Fitting a nanobody to a bacterial pyridoxamine 5'-phosphate oxidase N-terminal domain protein

The site on this target is built largely from beta strands, where leucines and alanines lie among threonines, aromatic rings and backbone groups, with lysines in nearby loops. A binder has to cover the greasy parts while giving partners to the polar groups it shields from water. Ours is a nanobody of 120 residues.

Target sequence: MNQLISKIIQHEGAATIVTYSGGEPHLTATWNSYIELDKTGQLLIPAGGYHKTESNINSGSKLIMLIASKEVAGKQGMGTGLRLTGSAVFVAEGNVFNKTKNRFNWARAVLVFTVEKIEQLI

Starting nanobody: QVQLQESGGGLVQPGGSLRLSCAASGSISSLSVIGWYRQDPGKGRELVALINSGGSIAYAGSVKGRFTISRDNAKNTVYLEMSSLKPEDTAVYYCNALRLGRSGSTSAFWGQGTQVTVSS

This is the structural model for those sequences.
């Protein structure tokens, strides 16, 4: 499954990020090209804003990420999408943050997403 | 500012079909992700389908194979074709769009919703 995630994010597109406050979703997004899959299997996303997302995470929300590409083969032909569910933290210091800051000078933090469930949607 | 208006909801028998439309007041080519969510009263909104600006599509597992999302940039409209409808598909369906900036900024727009009721 890490290989499928890696294939998808090699193709440009918008990835949706969902967190909840109670039953109310807060939606934001990133570009596939901004997402880094690290060697431990975590997804690293530069955070410029994402303040409500961070507040929801700090209050116990899981993070849902939807990634897709029409250029990766899916179950029924070309095009696939994944729903990723897991936990996340925002990191604003240290080597991971410094590396991200060098690539994205507008980043205030790195969203570190630990994927706990993967659902292939197509 | 983008405004979204859903239409096409209604009452349908199990096994029936409906086509939902989401018309945007501005160009949908500037929107990074457009999609459909649904909600029962008193519950959270559930993802149904998404389409991004590059044409990539994702579906919820519960609707895969039965629902099709598409977009018509010339009409600034996104469609949800629903077939083989089940009572479990009964919900208010909302259109959502996201505009993503290069610096990670995101603007979100929601429509007002259209009711779909699947009942024998």
């Amino acid at each position: 499954m890490n290989q499928l995630i890696s294939k998808i994010i090699q193709h440009e597109g918008a990835a949706t990020i969902v967190t909840y406050s109670g039953g109310e979703p807060h939606l934001t997004a990133t570009w596939n090209s901004y997402i880094e899959l690290d060697k431990t299997g975590q997804l690293l996303i530069p955070a410029g804003g994402y303040h409500k997302t961070e507040s929801n995470i700090n209050s116990g929300s899981k993070l849902i990420m939807l990634i897709a590409s029409k250029e990766v083969a899916g179950k029924q032909g070309m095009g696939t999408g994944l729903r990723l569910t897991g936990s996340a933290v925002f990191v604003a210091e240290g080597n991971v943050f410094n590396k991200t800051k060098n690539r994205f000078n507008w980043a205030r933090a790195v969203l570190v997403f630990t994927v706990e469930k993967i659902e292939q949607l197509i | 500012q983008v405004q979204l208006q859903e239409s096409g909801g209604g009452l349908v028998q199990p096994g029936g079909s409906l086509r939902l439309s989401c018309a945007a007041s501005g160009s949908i080519s500037s929107l990074s992700v457009i999609g459909w969510y649904r909600q029962d009263p008193g519950k959270g909104r559930e993802l149904v389908a998404l389409i991004n600006s590059g044409g990539s599509i994702a579906y919820a597992g519960s609707v895969k194979g039965r629902f099709t999302i598409s977009r018509d940039n010339a009409k600034n409209t996104v469609y949800l074709e629903m077939s083989s409808l089940k009572p479990e598909d009964t919900a208010v369906y909302y259109c959502n769009a996201l505009r993503l900036g290069r610096s990670g900024s995101t603007s979100a727009f929601w429509g007002q919703g259209t009711q779909v009721t699947v009942s024998s």

Every structure here is a computed model of the complex, and every binding outcome is a prediction drawn from such models, with nothing measured. Residues are numbered sequentially along each chain, without an antibody numbering scheme. Each mutant is made from and compared with the reference, the best design so far, which at first is the starting nanobody.

Mutant 1. Would V33Y loosen the nanobody's grip on the target? Result: Yes, its predicted grip loosens greatly. Val33, in CDR1, only grazes the target's Ala14 and Thr16, and with tyrosine the model cannot place the nanobody reliably. Light contact need not mean spare room: a phenol ring is probably too large for this gap.

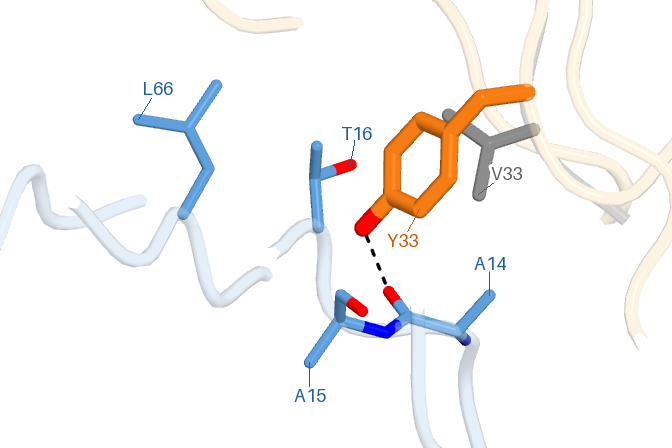
V33Y near target Ala14, Thr16 and Leu66, with the old side chain gray, the new one orange and target residues blue, as in all the close-ups. Dashes in these pictures mark polar contacts in a single prediction; the text counts only contacts that most of the models share.

Mutant 2. Is R102Y/A108L predicted to bind more strongly? Result: No, it appears to bind more weakly. In the reference's CDR3, the backbone of Arg102 hydrogen-bonds to target Tyr34, and Ala108 brushes target Leu27. The mutant has no dependable binding pose. Tyrosine might disturb the loop or leucine might crowd Leu27, but the two effects cannot be separated.

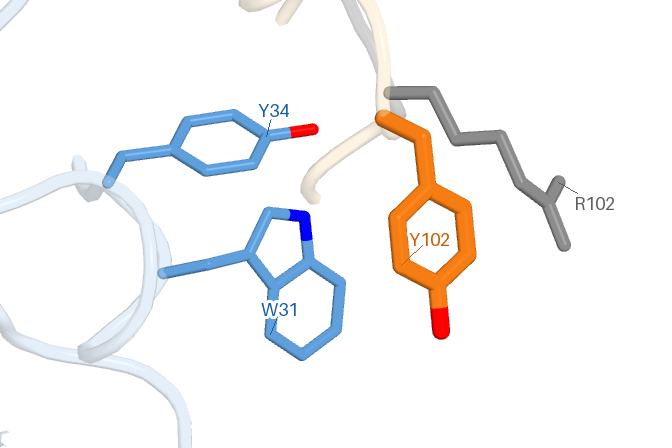
R102Y beside target Trp31 and Tyr34.

Mutant 3. How does T106Y rate as a change to binding? Result: Harmful, most likely, in the prediction. Thr106 of CDR3 packs against target Thr28 and hydrogen-bonds both to it and to the backbone of Ala29. With tyrosine the pose becomes uncertain. Its hydroxyl lies much farther from the main chain, presumably out of position for those bonds.

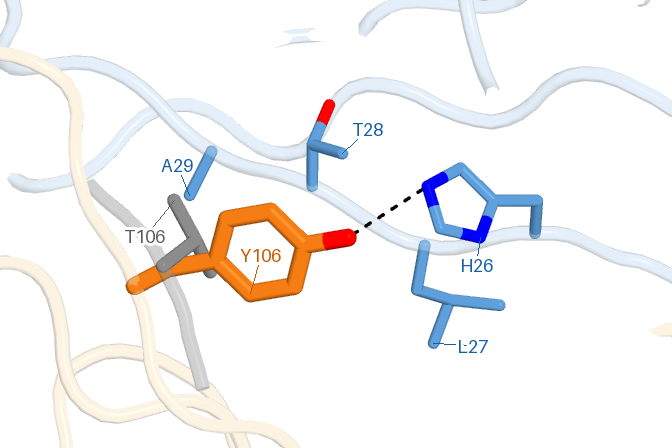
T106Y beside target Leu27, Thr28 and Ala29.

Mutant 4. Is Y59F harmful or helpful? Result: Neither, apparently, as predicted binding is about the same. Tyr59 in CDR2 just reaches target Leu121, and phenylalanine makes similarly faint contact with Leu121 and Ile122. The lost hydroxyl seems to do little at this interface. The reference keeps its tyrosine.

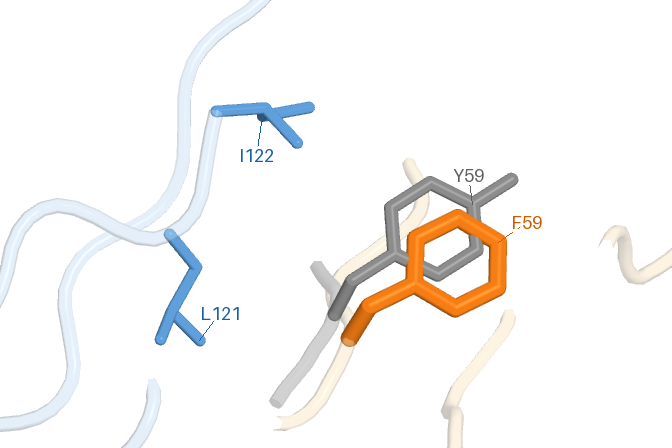
Y59F near target Leu121 and Ile122.

Mutant 5. What does G55K do to the bound state? Result: It is predicted to be destabilised. Gly55 of CDR2 lies at the edge of contact with target Lys70, and the mutant finds no convincing pose. A new positive charge may repel that lysine, or the loop may need a backbone conformation that glycine adopts easily.

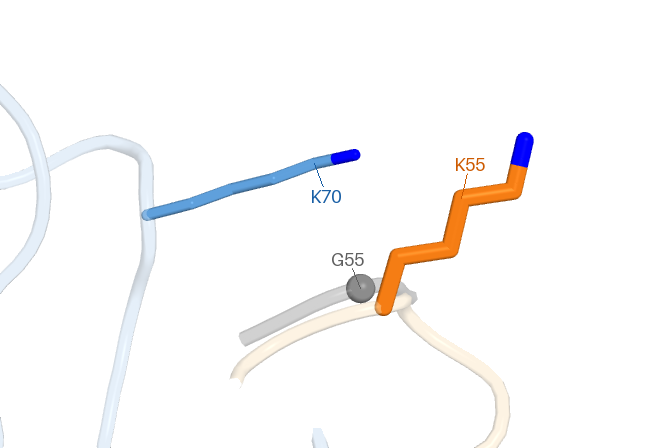
G55K next to target Lys70.

Mutant 6. Is binding better after G54Q/G101V, or not? Result: It is expected to be worse. Both glycines bond through their backbones, Gly54 in CDR2 to target Lys70 and Gly101 in CDR3 to target Trp31. With side chains added, the complex cannot be modelled with confidence. Branched valine could strain a close backbone approach, though glutamine may equally be responsible.

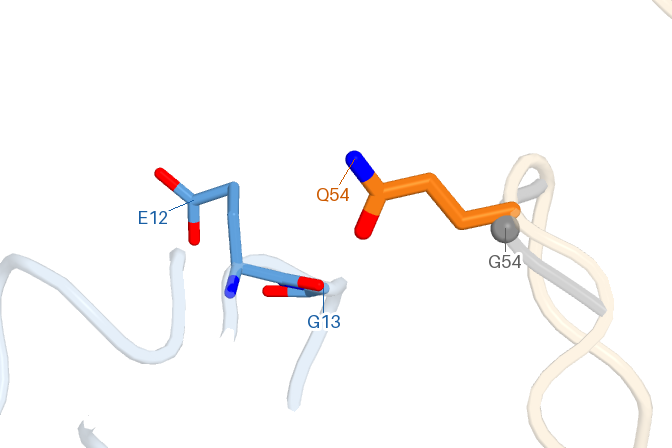
G54Q near target Glu12 and Gly13.

Mutant 7. Would L98N cost the nanobody some of its grip? Result: Yes, the modelled grip is far looser. Leu98 of CDR3 rests on target Leu27, which the framework's Tyr37 and Trp110 also cover. Asparagine leaves no trustworthy pose. It is fairly close to leucine in size, so the likely problem is a polar amide in a nonpolar cluster, giving up water for little in return.

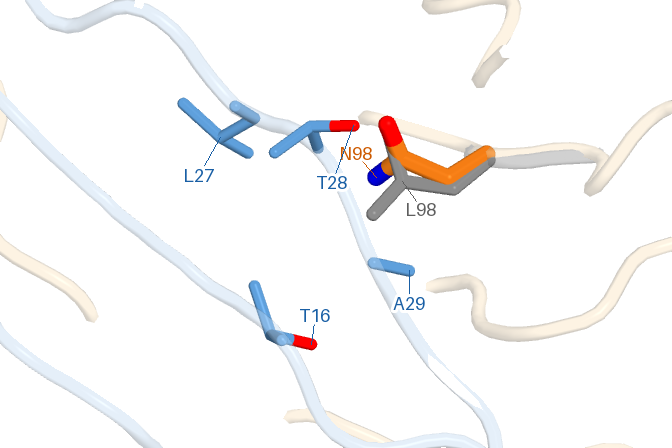
L98N laid onto the reference's pose, with target Thr16, Leu27, Thr28 and Ala29.

Mutant 8. Is G54D/S103R predicted to bind more strongly? Result: Yes, it appears to, and it becomes the reference. Asp54 keeps glycine's backbone hydrogen bond to target Lys70. In CDR3, Arg103 packs on target Trp106 as serine did, and its backbone takes over the bond to Tyr34 from the nanobody's Arg102. Elsewhere, the nanobody's Ser56, Ala58 and Leu100 gain packing on target Lys70, Leu121 and Ala14, respectively. An acid near lysine and an arginine against an aromatic ring are both sensible pairings, but no salt bridge appears at Asp54, and neither substitution can be credited alone.

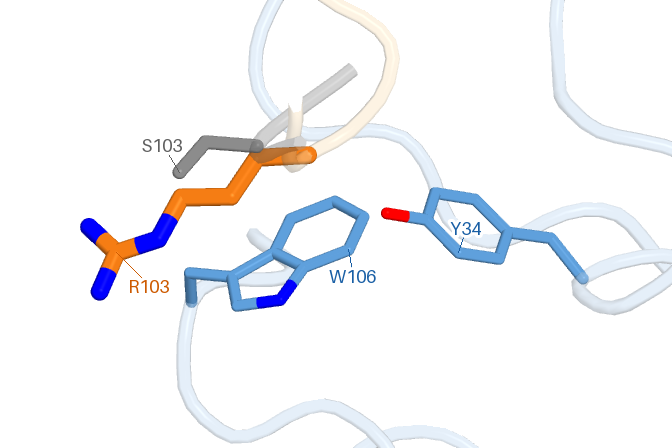
S103R with target Tyr34 and Trp106.

Mutant 9. How does G101S/R102P rate as a modification? Result: Most likely harmful to predicted binding. Ser101 preserves the backbone bond to target Trp31, and the backbone of Pro102 bonds to Tyr34, which Arg102 now only skims. However, the nanobody's Arg103 loses its own bond to Tyr34, and Ser56 stops packing on target Lys70. Both substitutions restrict the backbone, so CDR3 may settle less comfortably, though the contacts do not show which one matters.

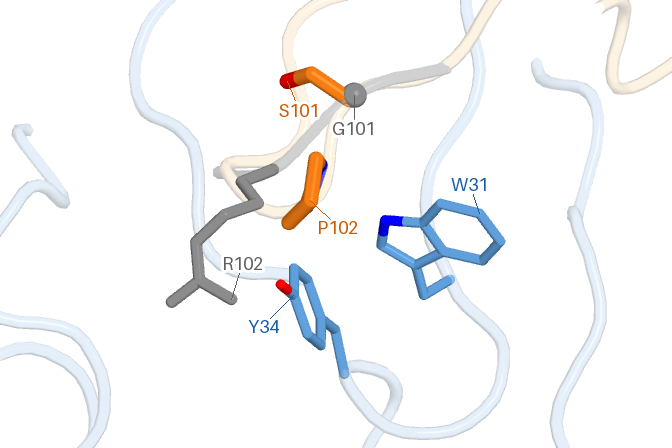
G101S/R102P beside target Trp31 and Tyr34.

Mutant 10. Is N96D/T106R harmful or helpful? Result: Very harmful, according to the prediction. Asn96, at the base of CDR3, packs on target Leu27, while Thr106 bonds to target Thr28 and Ala29. The mutant has no well-defined pose. Aspartate brings a charge against a nonpolar side chain, and arginine replaces a compact hydroxyl with a long charged arm. Either could explain the loss.

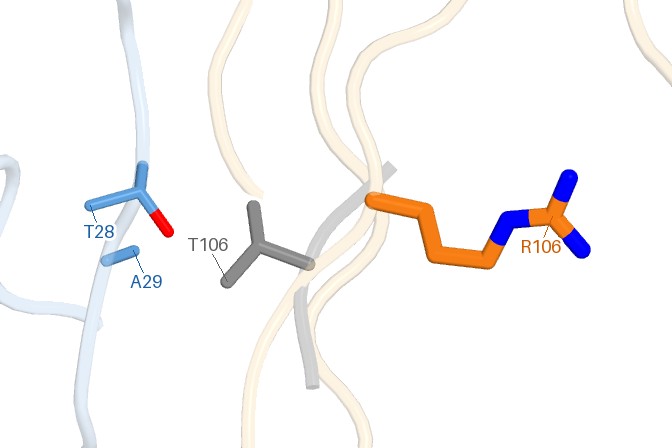
T106R beside target Thr28 and Ala29.

Mutant 11. How would you characterise the effect of G104S on the bound state? Result: It is stabilised in the model, and this mutant is the new reference. Gly104 of CDR3 makes only glancing contact with target Thr28, Ala29, Tyr34, Tyr50 and Trp106. Serine hydrogen-bonds to target Thr30 and Tyr50 and packs on Tyr50. It seems to use space that glycine leaves empty, in surroundings that can satisfy a hydroxyl.

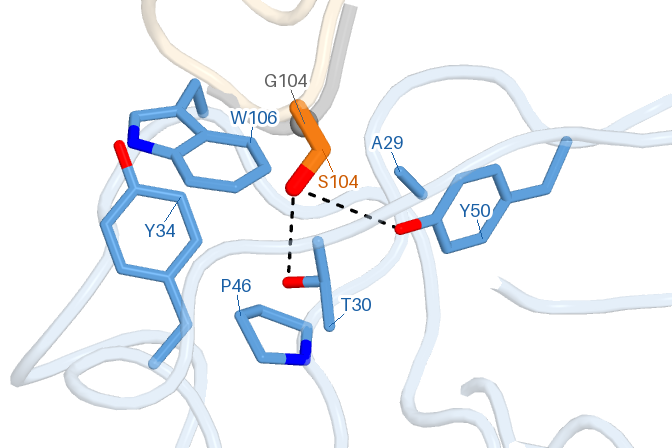
G104S among target Thr30, Tyr34, Tyr50 and Trp106.

Mutant 12. Is binding better after T106P, or not? Result: It is predicted to be much worse. Threonine's bonds to target Thr28 and Ala29 give way to an unresolved pose. Proline is compact, but it has neither a hydroxyl nor a backbone NH, and its ring constrains the loop. Suitable size alone is apparently not enough here.

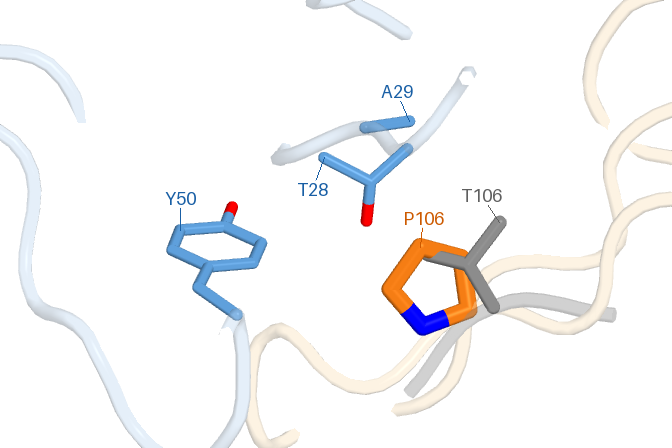
T106P near target Thr28, Ala29 and Tyr50.

Mutant 13. Would A58L weaken the grip on the target? Result: No, the computed grip tightens greatly, and the substitution is carried forward. In the current reference, Ala58 of CDR2 scarcely reaches target Leu121. Leucine packs against Leu66, Ala68, Gly81, Leu121 and Ile122. It appears to fill a nonpolar hollow that a methyl group leaves open, burying greasy surface on both partners without stranding a polar side chain.

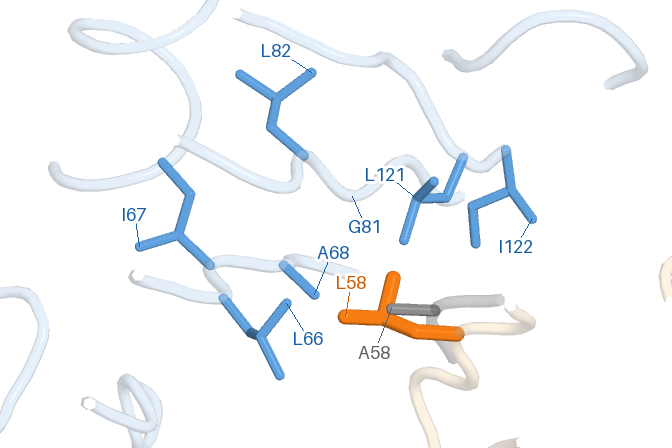
A58L among target Leu66, Ala68, Gly81, Leu121 and Ile122.

Mutant 14. Is L100W/T106H predicted to bind more strongly? Result: No, it appears to bind far more weakly. Leu100 of CDR3 nestles against target Ala14, Ala29, Thr30 and Trp31, close to where Thr106 bonds to Thr28 and Ala29. With rings at both positions, no reliable pose emerges. Crowding is plausible, but other replacements of Thr106 are already costly by themselves, so tryptophan's share is unknown.

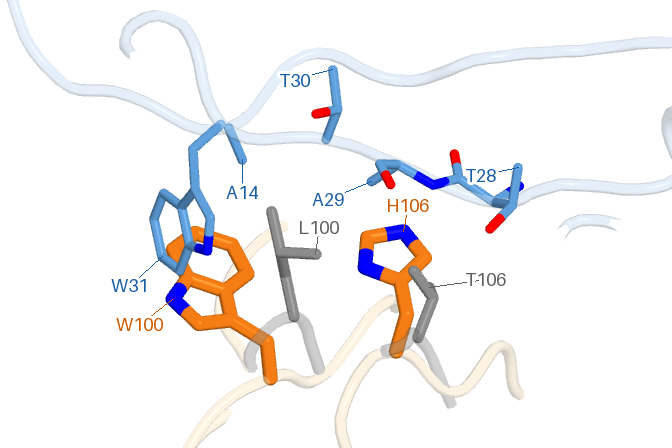
L100W/T106H laid onto the reference's pose, with target Ala14, Thr28, Ala29, Thr30 and Trp31.

Mutant 15. How does T106G rate for binding? Result: Harmful, most likely, as modelled. Glycine keeps only a faint touch on target Thr28 and loses the hydrogen bonds to Thr28 and Ala29. The nanobody's Leu58 also loses its packing on target Leu66, and Arg103 its bond to Tyr34. There are gains: Asn52 and Ser53 of CDR2 bond to the backbone of target Ala14, Asp54 bonds to that of Lys70, and the framework's Lys64 is no longer close to the like charge of target Lys75. These evidently do not compensate. Since glycine adds no bulk, threonine's own interactions seem to matter.

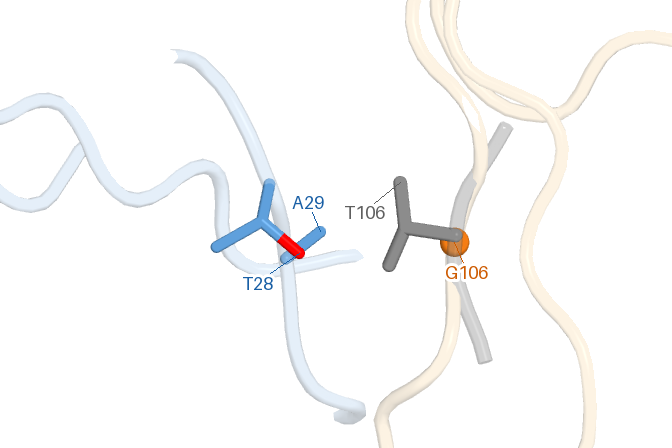
T106G beside target Thr28 and Ala29.

Mutant 16. Is L100D harmful or helpful? Result: Apparently very harmful to predicted binding. Leucine's packing on target Ala14, Ala29, Thr30 and Trp31 is replaced by a pose too uncertain to interpret. Aspartate probably gives up nonpolar contact while bringing a carboxylate into a spot with no positive partner.

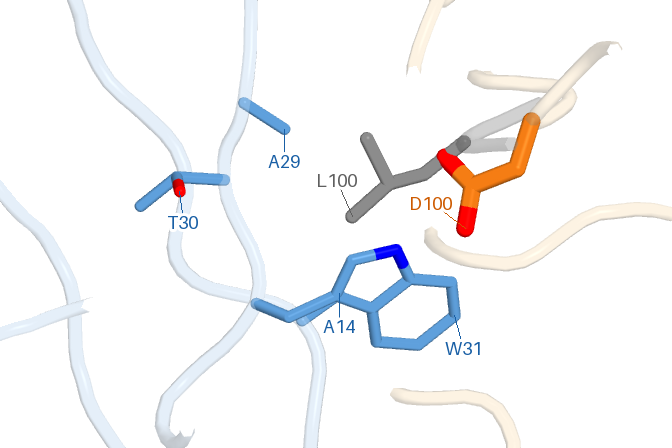
L100D laid onto the reference's pose, with target Ala14, Ala29, Thr30 and Trp31.

Mutant 17. What does S104L do to the bound state? Result: Its predicted stability is essentially unaltered, and the reference keeps serine. Leucine trades the hydrogen bonds to target Thr30 and Tyr50 for packing on Thr30, Tyr34 and Trp106. The nanobody's Asn52, Ser53 and Asp54 gain bonds to the target backbone, while Leu58 loses packing on target Leu66, Leu100 loses packing on Ala14, and Gly101 loses its bond to Trp31. The exchanges seem to balance, suggesting that this space can be filled by either polar or nonpolar side chains.

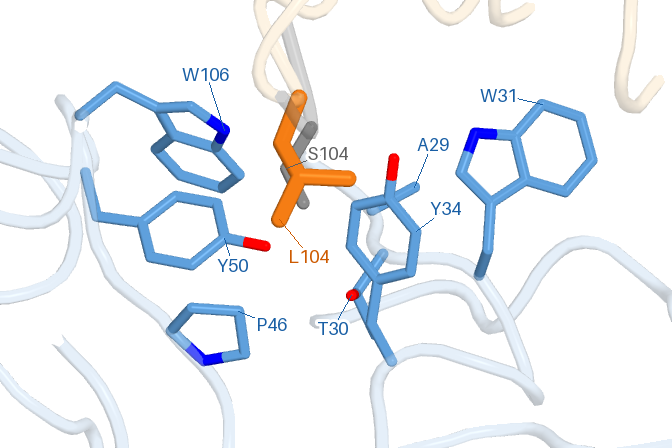
S104L among target Thr30, Tyr34, Tyr50 and Trp106.

Mutant 18. Is binding better after D54R/S56N, or not? Result: It is expected to be far worse. In this reference, Asp54 and Ser56 of CDR2 sit loosely by target Ser69 and Lys70, with Ser56 also near Ala68. Arg54 bonds to the backbone of target Glu12, and Asn56 packs on Ser69 and Lys70. The nanobody's Leu50 and Asn96 gain packing on target Leu66 and Leu27, respectively, but Ser104 loses its bond to target Tyr50. These contacts do not explain so large a drop. Reversing the charge near Lys70 may contribute, though neither substitution is tested alone.

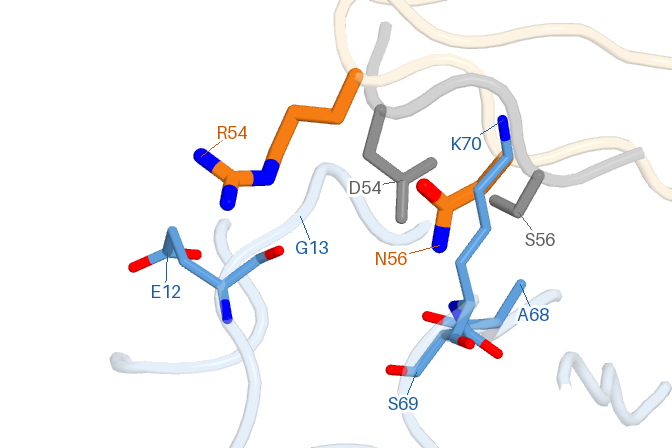
D54R/S56N near target Glu12, Ala68, Ser69 and Lys70.

The best design overall is mutant 13, which carries G54D/A58L/S103R/G104S. It has a confidently modelled interface and is predicted to bind far better than the starting nanobody.

Final nanobody: QVQLQESGGGLVQPGGSLRLSCAASGSISSLSVIGWYRQDPGKGRELVALINSDGSILYAGSVKGRFTISRDNAKNTVYLEMSSLKPEDTAVYYCNALRLGRRSSTSAFWGQGTQVTVSS

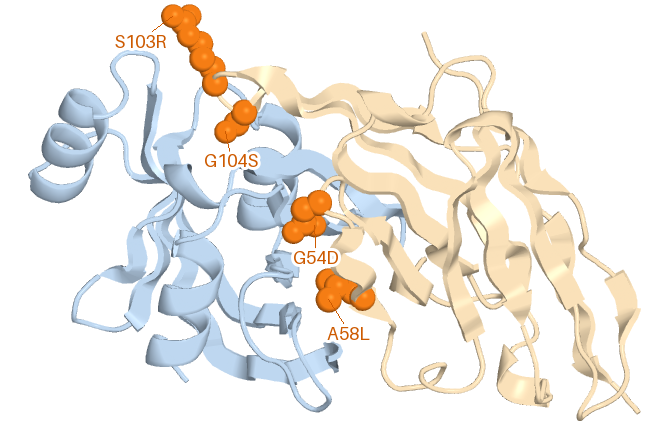
The whole final complex, with the target pale blue, the nanobody pale orange and the side chains that differ from the start as orange spheres.

What does this target want from a binder? The predictions favor nonpolar side chains of moderate size at three nanobody positions: Leu58 in the hollow around target Leu66, Ala68, Leu121 and Ile122, Leu98 on target Thr16 and Leu27, and Leu100 against target Ala14 and Ala29 to Trp31. The framework supports them with Tyr37 and Trp110 on target Leu27, Leu47 on Leu66, and a salt bridge from Arg45 to Glu24, although none of these is varied.

Along CDR3, the predictions favor keeping Thr106, whose bonds to target Thr28 and Ala29 no tested replacement makes up for, and the backbone bonds from Gly101 and Arg103 to target Trp31 and Tyr34. Position 104 does better with serine than with glycine, and leucine serves about equally well. Asp54 and Arg103 are supported only as a pair, while position 59 accepts tyrosine or phenylalanine.

The models argue against a large ring at position 33, an amide at 98, an acid at 100 and a lysine at 55. Less certainly, because these come only with other substitutions, they discourage replacing Gly101 or putting arginine at 54. A lightly touching position may offer room to grow or none at all, so the changes most favored are those that match both the available space and its chemistry.